Nanobody swaps against a cyclophilin-like protein

The target is a cyclophilin-like domain-containing protein from Bacteroidota.

Target sequence: MSQDPQKATEVILKVGEKKFKAKFNNSTTAKDVLSKLPYTVNLDQYEFDYCGIIPAPLAFDEADKHNGWTNGDICLADNYFTILYAGEEQSASHTGLIKIGEVEDKNQLSEIKNLGSNIRLTVSSSI

Starting nanobody, numbered sequentially along the chain: QLQLVETGGGLVKPGGSLRLSCVVSGFDVGFYWMAWVRQAPGKELEWVSSIFSNHGYIYYEDSVKGRFTISTDNAKNTLYLQMSSLKPEDTAVYYCAREAKFRDGPDYWGQGTQVTVSS

The two are predicted to dock like this:
Amino acid sequence: MSQDPQKATEVILKVGEKKFKAKFNNSTTAKDVLSKLPYTVNLDQYEFDYCGIIPAPLAFDEADKHNGWTNGDICLADNYFTILYAGEEQSASHTGLIKIGEVEDKNQLSEIKNLGSNIRLTVSSSI
Amino acid sequence: QLQLVETGGGLVKPGGSLRLSCVVSGFDVGFYWMAWVRQAPGKELEWVSSIFSNHGYIYYEDSVKGRFTISTDNAKNTLYLQMSSLKPEDTAVYYCAREAKFRDGPDYWGQGTQVTVSS
Repeated sequence: MSQDPQKATEVILKVGEKKFKAKFNNSTTAKDVLSKLPYTVNLDQYEFDYCGIIPAPLAFDEADKHNGWTNGDICLADNYFTILYAGEEQSASHTGLIKIGEVEDKNQLSEIKNLGSNIRLTVSSSI
Repeated sequence: QLQLVETGGGLVKPGGSLRLSCVVSGFDVGFYWMAWVRQAPGKELEWVSSIFSNHGYIYYEDSVKGRFTISTDNAKNTLYLQMSSLKPEDTAVYYCAREAKFRDGPDYWGQGTQVTVSS
């Protein structure tokens, strides 16, 4: 499930009536979220992302932690779920991120940025 | 470069008022949790108040509720702490801070401004 699109798990990010396709990887954390679909989290808008406290601890592997992000990344950072829509060029100093997936169509990041200051995100299966 | 600069401290009698200002450059104060923290001589840092102004979230430590008001002017990218009914136990250096996003504690703070409450 790493680099091969056939191994990635496609999911739907739902916010109100809006839907966005995303791909989840095979990390321990991604598998844990996938086992809990539909997965709901409330997110507050920050400069570069929507970020919010997870409702319950998620499994993770310390070896999956890395610094920085690419715009479109979906990550666990400590106990926060985040969708990172901007700021990748300034991201290298941010540590301890676990990538669990990414938004499939990067052209949708400007629409995601404009979803509102507070959103209720539901991750659901694409089927 | 990120910079937070506090001003407005000084010497004031018990019952008096001061307004602290924190001018921020390098990021938009409305997109982050911002805080005032203070440190009395020889004491540990004490959280005073936090604000996430784009979301309207405001919190105060119990001992300052009703006496202190945190606010922002987002057009000036400035954080404020209006202090009233000041007591000697409010004597401290007051720091403006941005709360870290992906770890506990502040990631940036200013040099601090001294508040002294005494007769």

All structures and effects on binding here are computed predictions, presumably reasonable guesses, and none has been measured.

1. What happens when the nanobody takes Tyr32→His in CDR1 and His55→Leu in CDR2? The mutant scores below the start, which remains the current lead. Tyr32 hydrogen-bonds to target Glu47, and His55 to the backbone of target Gln45 and Ser117. The mutant cannot be placed reliably, so its contacts are unknown, and neither swap can be blamed alone.

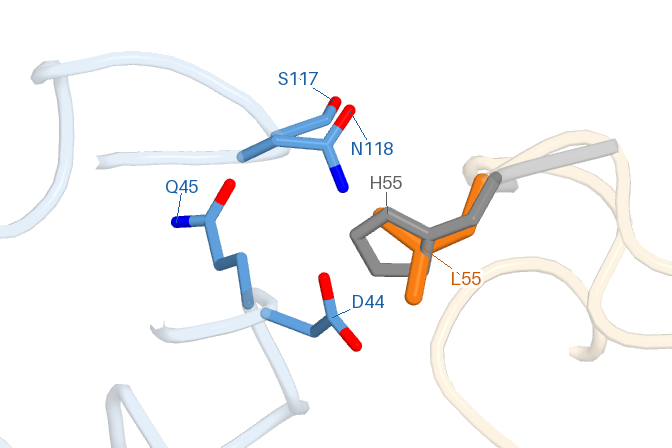
His55→Leu, with the old side chain gray, the new one orange, and target Asp44, Gln45 and Ser117 blue. Throughout, dashed lines are the polar contacts of just the one model drawn; the text follows the consensus of the predictions, so the two can differ.

2. How does His55→Val fare alone? It is predicted to bind more tightly and becomes the current lead. Valine still rests against target Asp44 and Ser117 but gives up histidine's hydrogen bonds, while binder Asn54 gains one to the target's Gln45 backbone. The smaller side chain may let its neighbour take over that role.

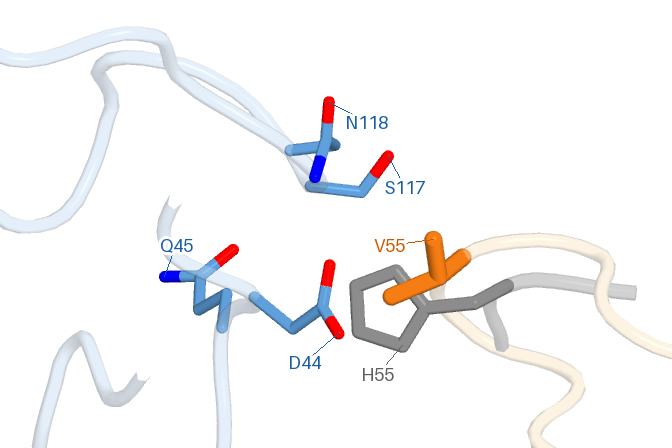
His55→Val beside target Asp44, Gln45 and Ser117.

3. What does Phe102→Tyr do in CDR3? The mutant scores above the current lead and replaces it. Either ring lies against target Cys51, Ala77 and Tyr80, but the added hydroxyl also hydrogen-bonds to target Asp49, which plausibly explains the gain in this setting.

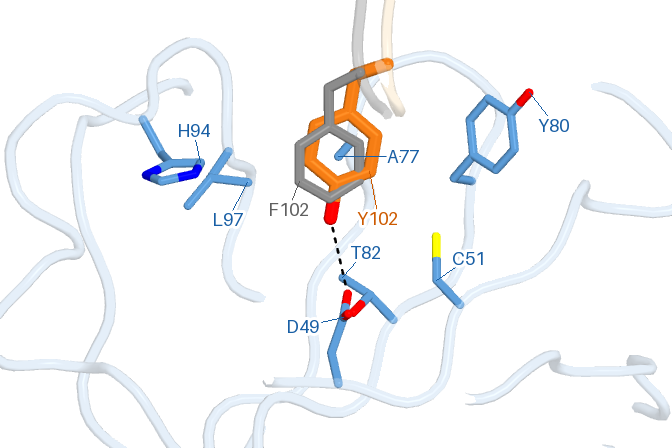
Phe102→Tyr near target Asp49, Cys51, Ala77 and Tyr80.

4. What follows from Phe31→Gly in CDR1? Predicted binding is far weaker. Phenylalanine spreads across target Gln45, Tyr46 and Glu47, whereas the mutant has no dependable placement. Glycine offers no side chain, so lost packing is a likely cause.

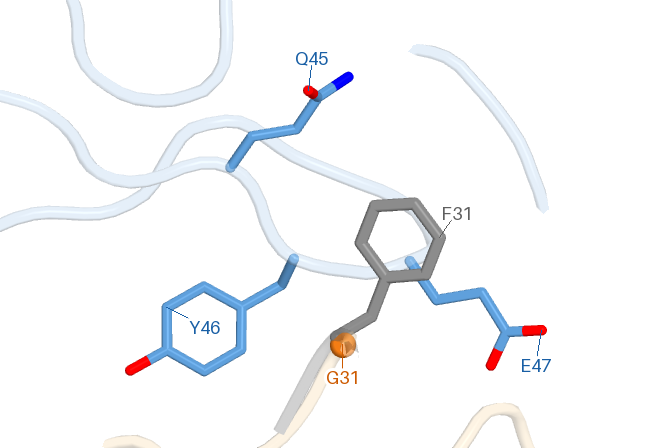
Phe31→Gly, overlaid beside target Gln45, Tyr46 and Glu47.

5. How do Phe27→Met and Phe31→Tyr work together in CDR1? They score below the current lead. Position 27 only grazes target Glu47 either way, and Tyr31 keeps phenylalanine's partners. Elsewhere, binder Trp33 loses contact with target Tyr46, and binder Tyr102 its bond to target Asp49. Either swap might shift how the loops sit.

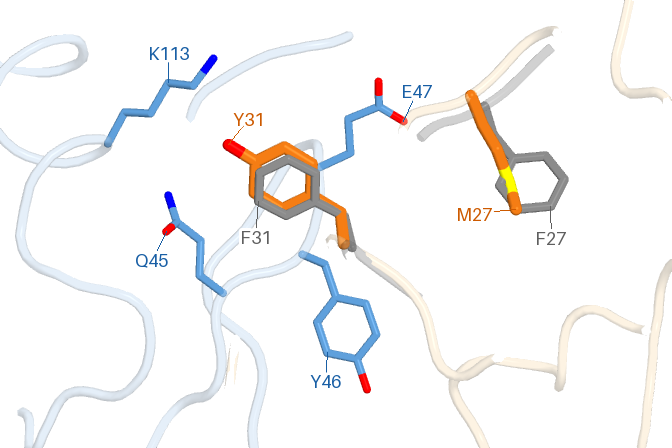
Phe31→Tyr and Phe27→Met with target Gln45, Tyr46 and Glu47.

6. What if Tyr32→Phe accompanies Tyr102→Phe? The mutant is predicted to bind far more weakly. The tyrosines hydrogen-bond to target Glu47 and Asp49, respectively, and without their hydroxyls no convincing complex emerges. Losing those bonds may matter, but the pair does not separate their contributions.

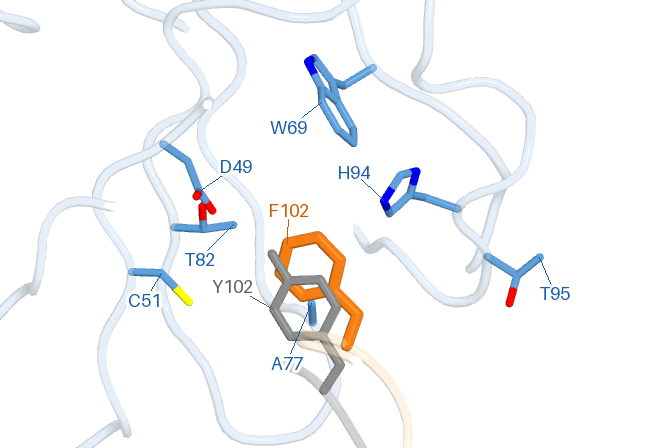
Tyr102→Phe near target Asp49, Cys51, Ala77 and His94.

7. Where do Asp28→Arg in CDR1 and Lys101→Arg in CDR3 rank? They score above the current lead, and both are carried forward. Asp28 merely brushes target Glu47, while Arg28 leans on it and hydrogen-bonds to it through the binder backbone. Arg101 keeps lysine's salt bridge to target Asp49 and contact with target Tyr46, but leaves target Cys51. Binder Tyr102 loses its bond to that aspartate. Replacing a negative charge with a positive one near a glutamate may help, though neither swap is tested alone.

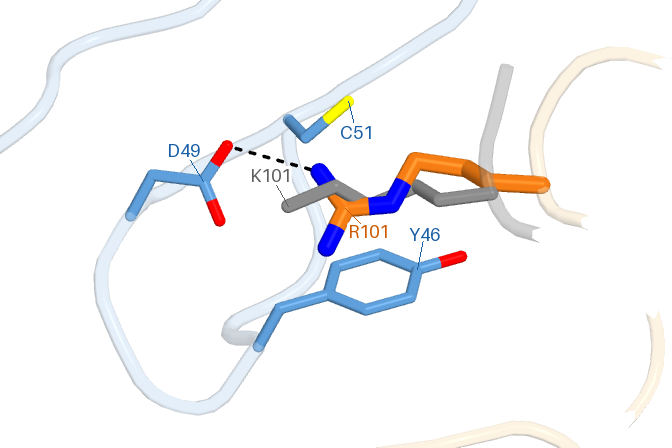
Lys101→Arg beside target Tyr46, Asp49 and Cys51.

8. What is the effect of Phe31→Arg? Binding is expected to be much weaker. The ring covering target Gln45, Tyr46 and Glu47 is gone, and the mutant's placement is uncertain. A flexible, charged chain apparently cannot stand in for it, even near a glutamate.

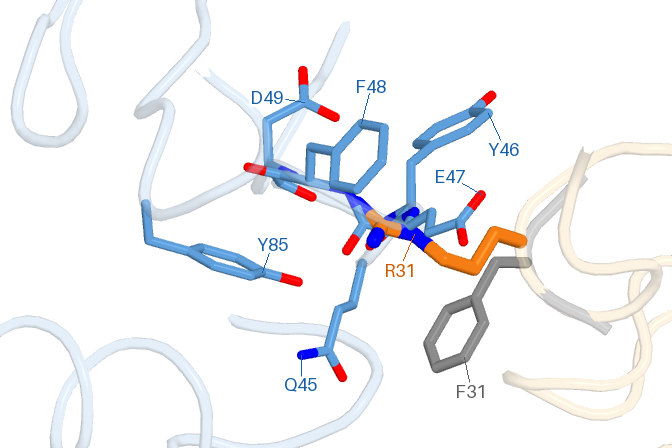
Phe31→Arg, overlaid near target Gln45, Tyr46 and Glu47.

9. How does Phe31→Met with Val55→Thr compare? It scores below the current lead. Met31 touches the same residues as phenylalanine, and Thr55 adds target Ser117 to valine's contact with target Asp44. Binder Tyr57, however, stops packing against that aspartate, a possible cost that cannot be assigned to either swap.

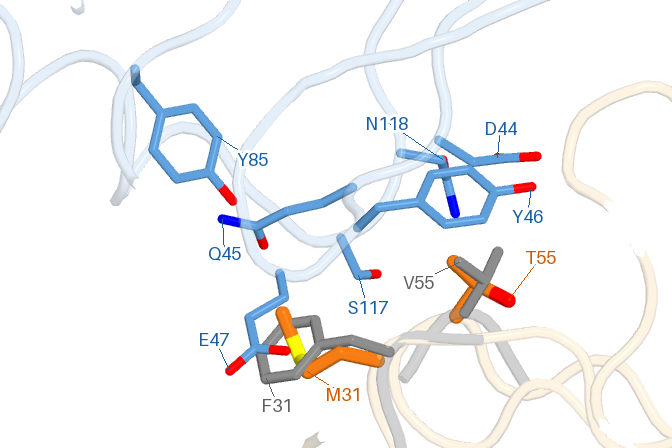
Phe31→Met and Val55→Thr with target Asp44, Tyr46 and Ser117.

10. What comes of Val55→Ala? This mutant scores far below the current lead. Valine sits against target Asp44, while alanine only skims target Ser117 and Asn118, and binder Asn54 loses its bond to the target's Gln45 backbone. Alanine seems too small to keep this part of CDR2 seated.

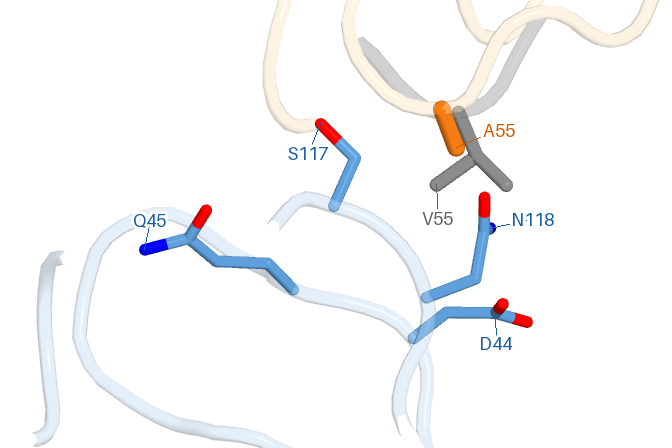
Val55→Ala near target Asp44, Ser117 and Asn118.

11. What does Tyr102→Phe do by itself? The mutant is predicted to bind more tightly and takes over as the current lead. Tyr102, no longer bonded to target Asp49, touches target Ala77 and Tyr80. Phe102 settles among target Cys51, Ala77, Thr82 and His94, and binder Trp33 gains a hydrogen bond to target Tyr46. The hydroxyl may be worthwhile only while it has a partner.

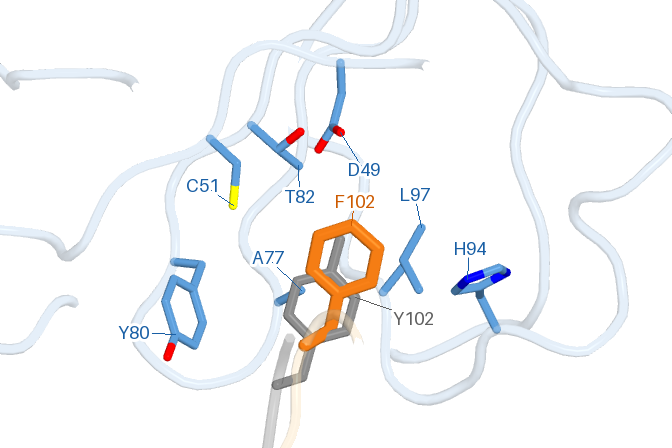
Tyr102→Phe, overlaid among target Cys51, Ala77, Thr82 and His94.

12. What about Phe31→Val with Tyr32→Lys? Modelled binding is far weaker. These swaps remove the ring over target Gln45, Tyr46 and Glu47 and the tyrosine bonded to that glutamate, and no reliable complex results. Lost aromatic packing is a plausible reason, with each swap's share unknown.

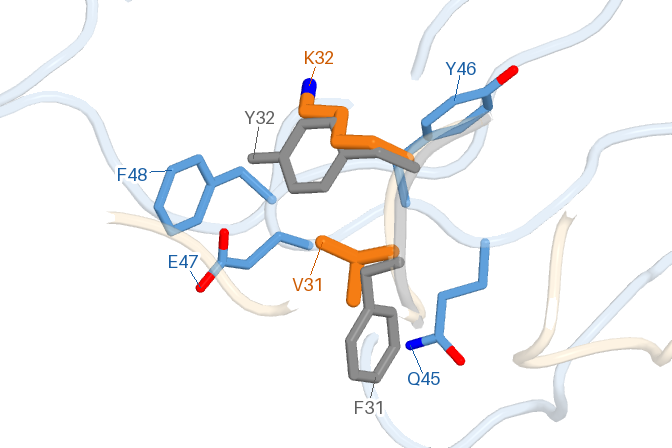
Tyr32→Lys and Phe31→Val, overlaid beside target Gln45, Tyr46 and Glu47.

13. How does Val55→Tyr turn out? It scores far below the current lead. Tyrosine keeps contact with target Asp44 and hydrogen-bonds to the backbone of target Gln45 and Ser117, as histidine does in the start. But binder Asn54 loses its bond to target Gln45, binder Phe31 its packing there, and binder Arg28 its packing against target Glu47. The bulky ring probably displaces other contacts.

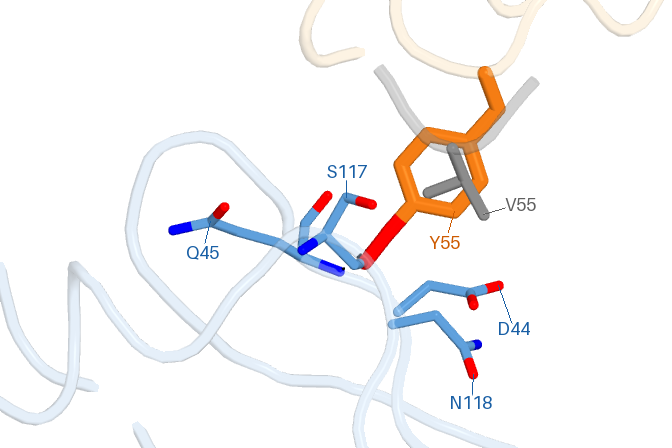
Val55→Tyr beside target Asp44, Gln45 and Ser117.

14. What do Val29→Ile and Phe31→Trp bring to CDR1? The mutant is predicted to bind much more weakly. Position 29 has no consistent target contact either way, and Trp31 keeps phenylalanine's partners. Binder Val55 reaches target Ser117, but binder Arg28 stops packing against target Glu47 and binder Asn54 loses its bond to target Gln45. The larger ring may shift the interface, though Ile29 could contribute.

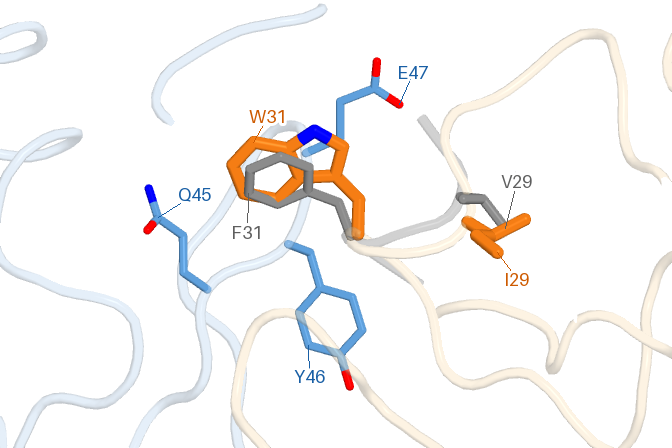
Phe31→Trp and Val29→Ile with target Gln45, Tyr46 and Glu47.

15. Where does Val55→Asn land? It scores below the current lead. Valine simply touches target Asp44, whereas asparagine contacts and hydrogen-bonds to both that residue and target Ser117. These richer contacts do not explain the decline.

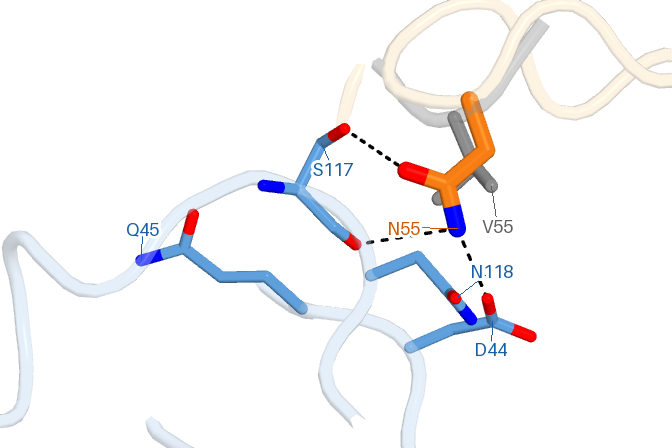
Val55→Asn near target Asp44 and Ser117.

16. What results from Tyr57→Arg in CDR2? Weaker binding is predicted. Tyrosine both hydrogen-bonds to target Asp44 and lies against it, while arginine makes only a salt bridge there. The charge pair apparently fails to make up for the ring's packing.

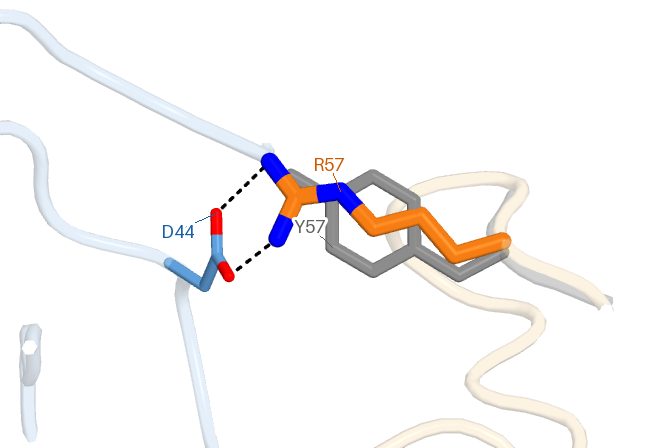
Tyr57→Arg beside target Asp44.

17. How does CDR3 respond to Arg101→Tyr with Phe102→Gln? The mutant scores far below the current lead. It gives up the salt bridge to target Asp49 and the ring among target Cys51, Ala77, Thr82 and His94. Its own contacts are too uncertain to read, and either loss could be responsible.

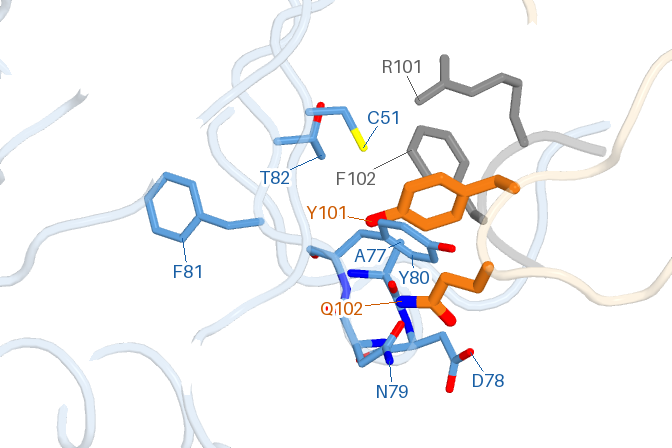
Phe102→Gln and Arg101→Tyr, overlaid near target Cys51, Ala77 and Thr82.

18. What does Arg101→Tyr do alone? It is predicted to bind far more weakly than the current lead. Arginine touches target Tyr46 and His94 and pairs with target Asp49, while the mutant finds no trustworthy placement. Lysine also forms that salt bridge, so positive charge is probably what tyrosine lacks.

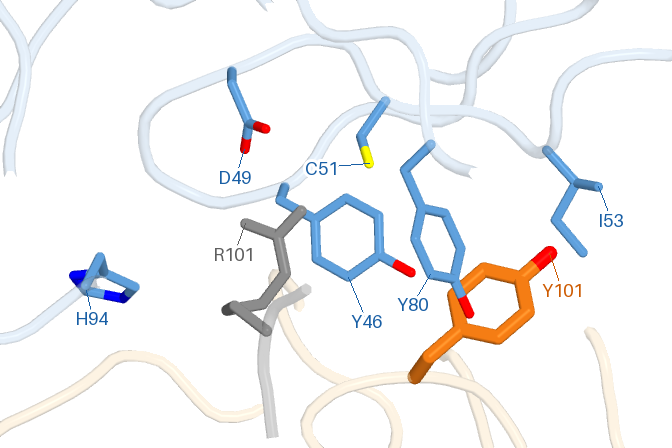
Arg101→Tyr, overlaid beside target Tyr46, Asp49 and His94.

The best design overall is mutant 11, which scores far above the start and differs from it by Asp28→Arg, His55→Val and Lys101→Arg.

Final sequence: QLQLVETGGGLVKPGGSLRLSCVVSGFRVGFYWMAWVRQAPGKELEWVSSIFSNVGYIYYEDSVKGRFTISTDNAKNTLYLQMSSLKPEDTAVYYCAREARFRDGPDYWGQGTQVTVSS

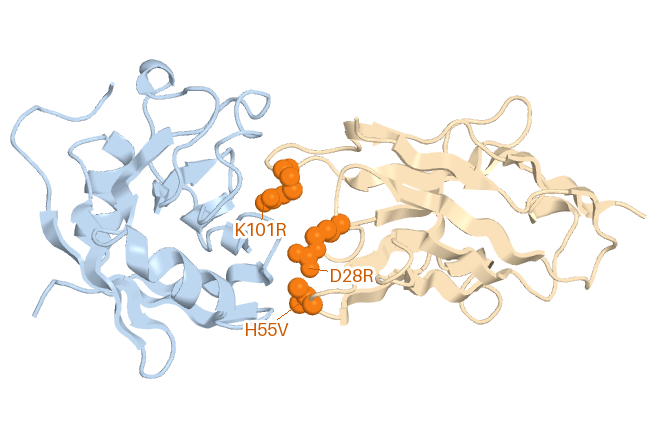
The final complex, with the target pale blue, the binder pale orange, and side chains that differ from the start as orange spheres.

Against this target, the predictions favor aromatic residues around its Gln45, Tyr46 and Glu47, supplied by binder Phe31, Tyr32, Trp33 and Phe52. They also favor a positive side chain at binder position 101 facing target Asp49, and possibly another at 28 beside target Glu47. Binder position 102 suits an aromatic ring, apparently phenylalanine unless a tyrosine hydroxyl can reach target Asp49. In CDR2, the preferred arrangement sets compact Val55 and aromatic Tyr57 against target Asp44, with binder Asn54 bonded to the target's Gln45 backbone.

The predictions argue against replacing binder Phe31, since every mutant that does so scores lower, and against putting tyrosine at 101, arginine at 57, or a tiny or bulky residue at 55. Extra hydrogen bonds at position 55 do not by themselves improve predicted binding, so each new contact is best weighed against what the rest of the interface loses.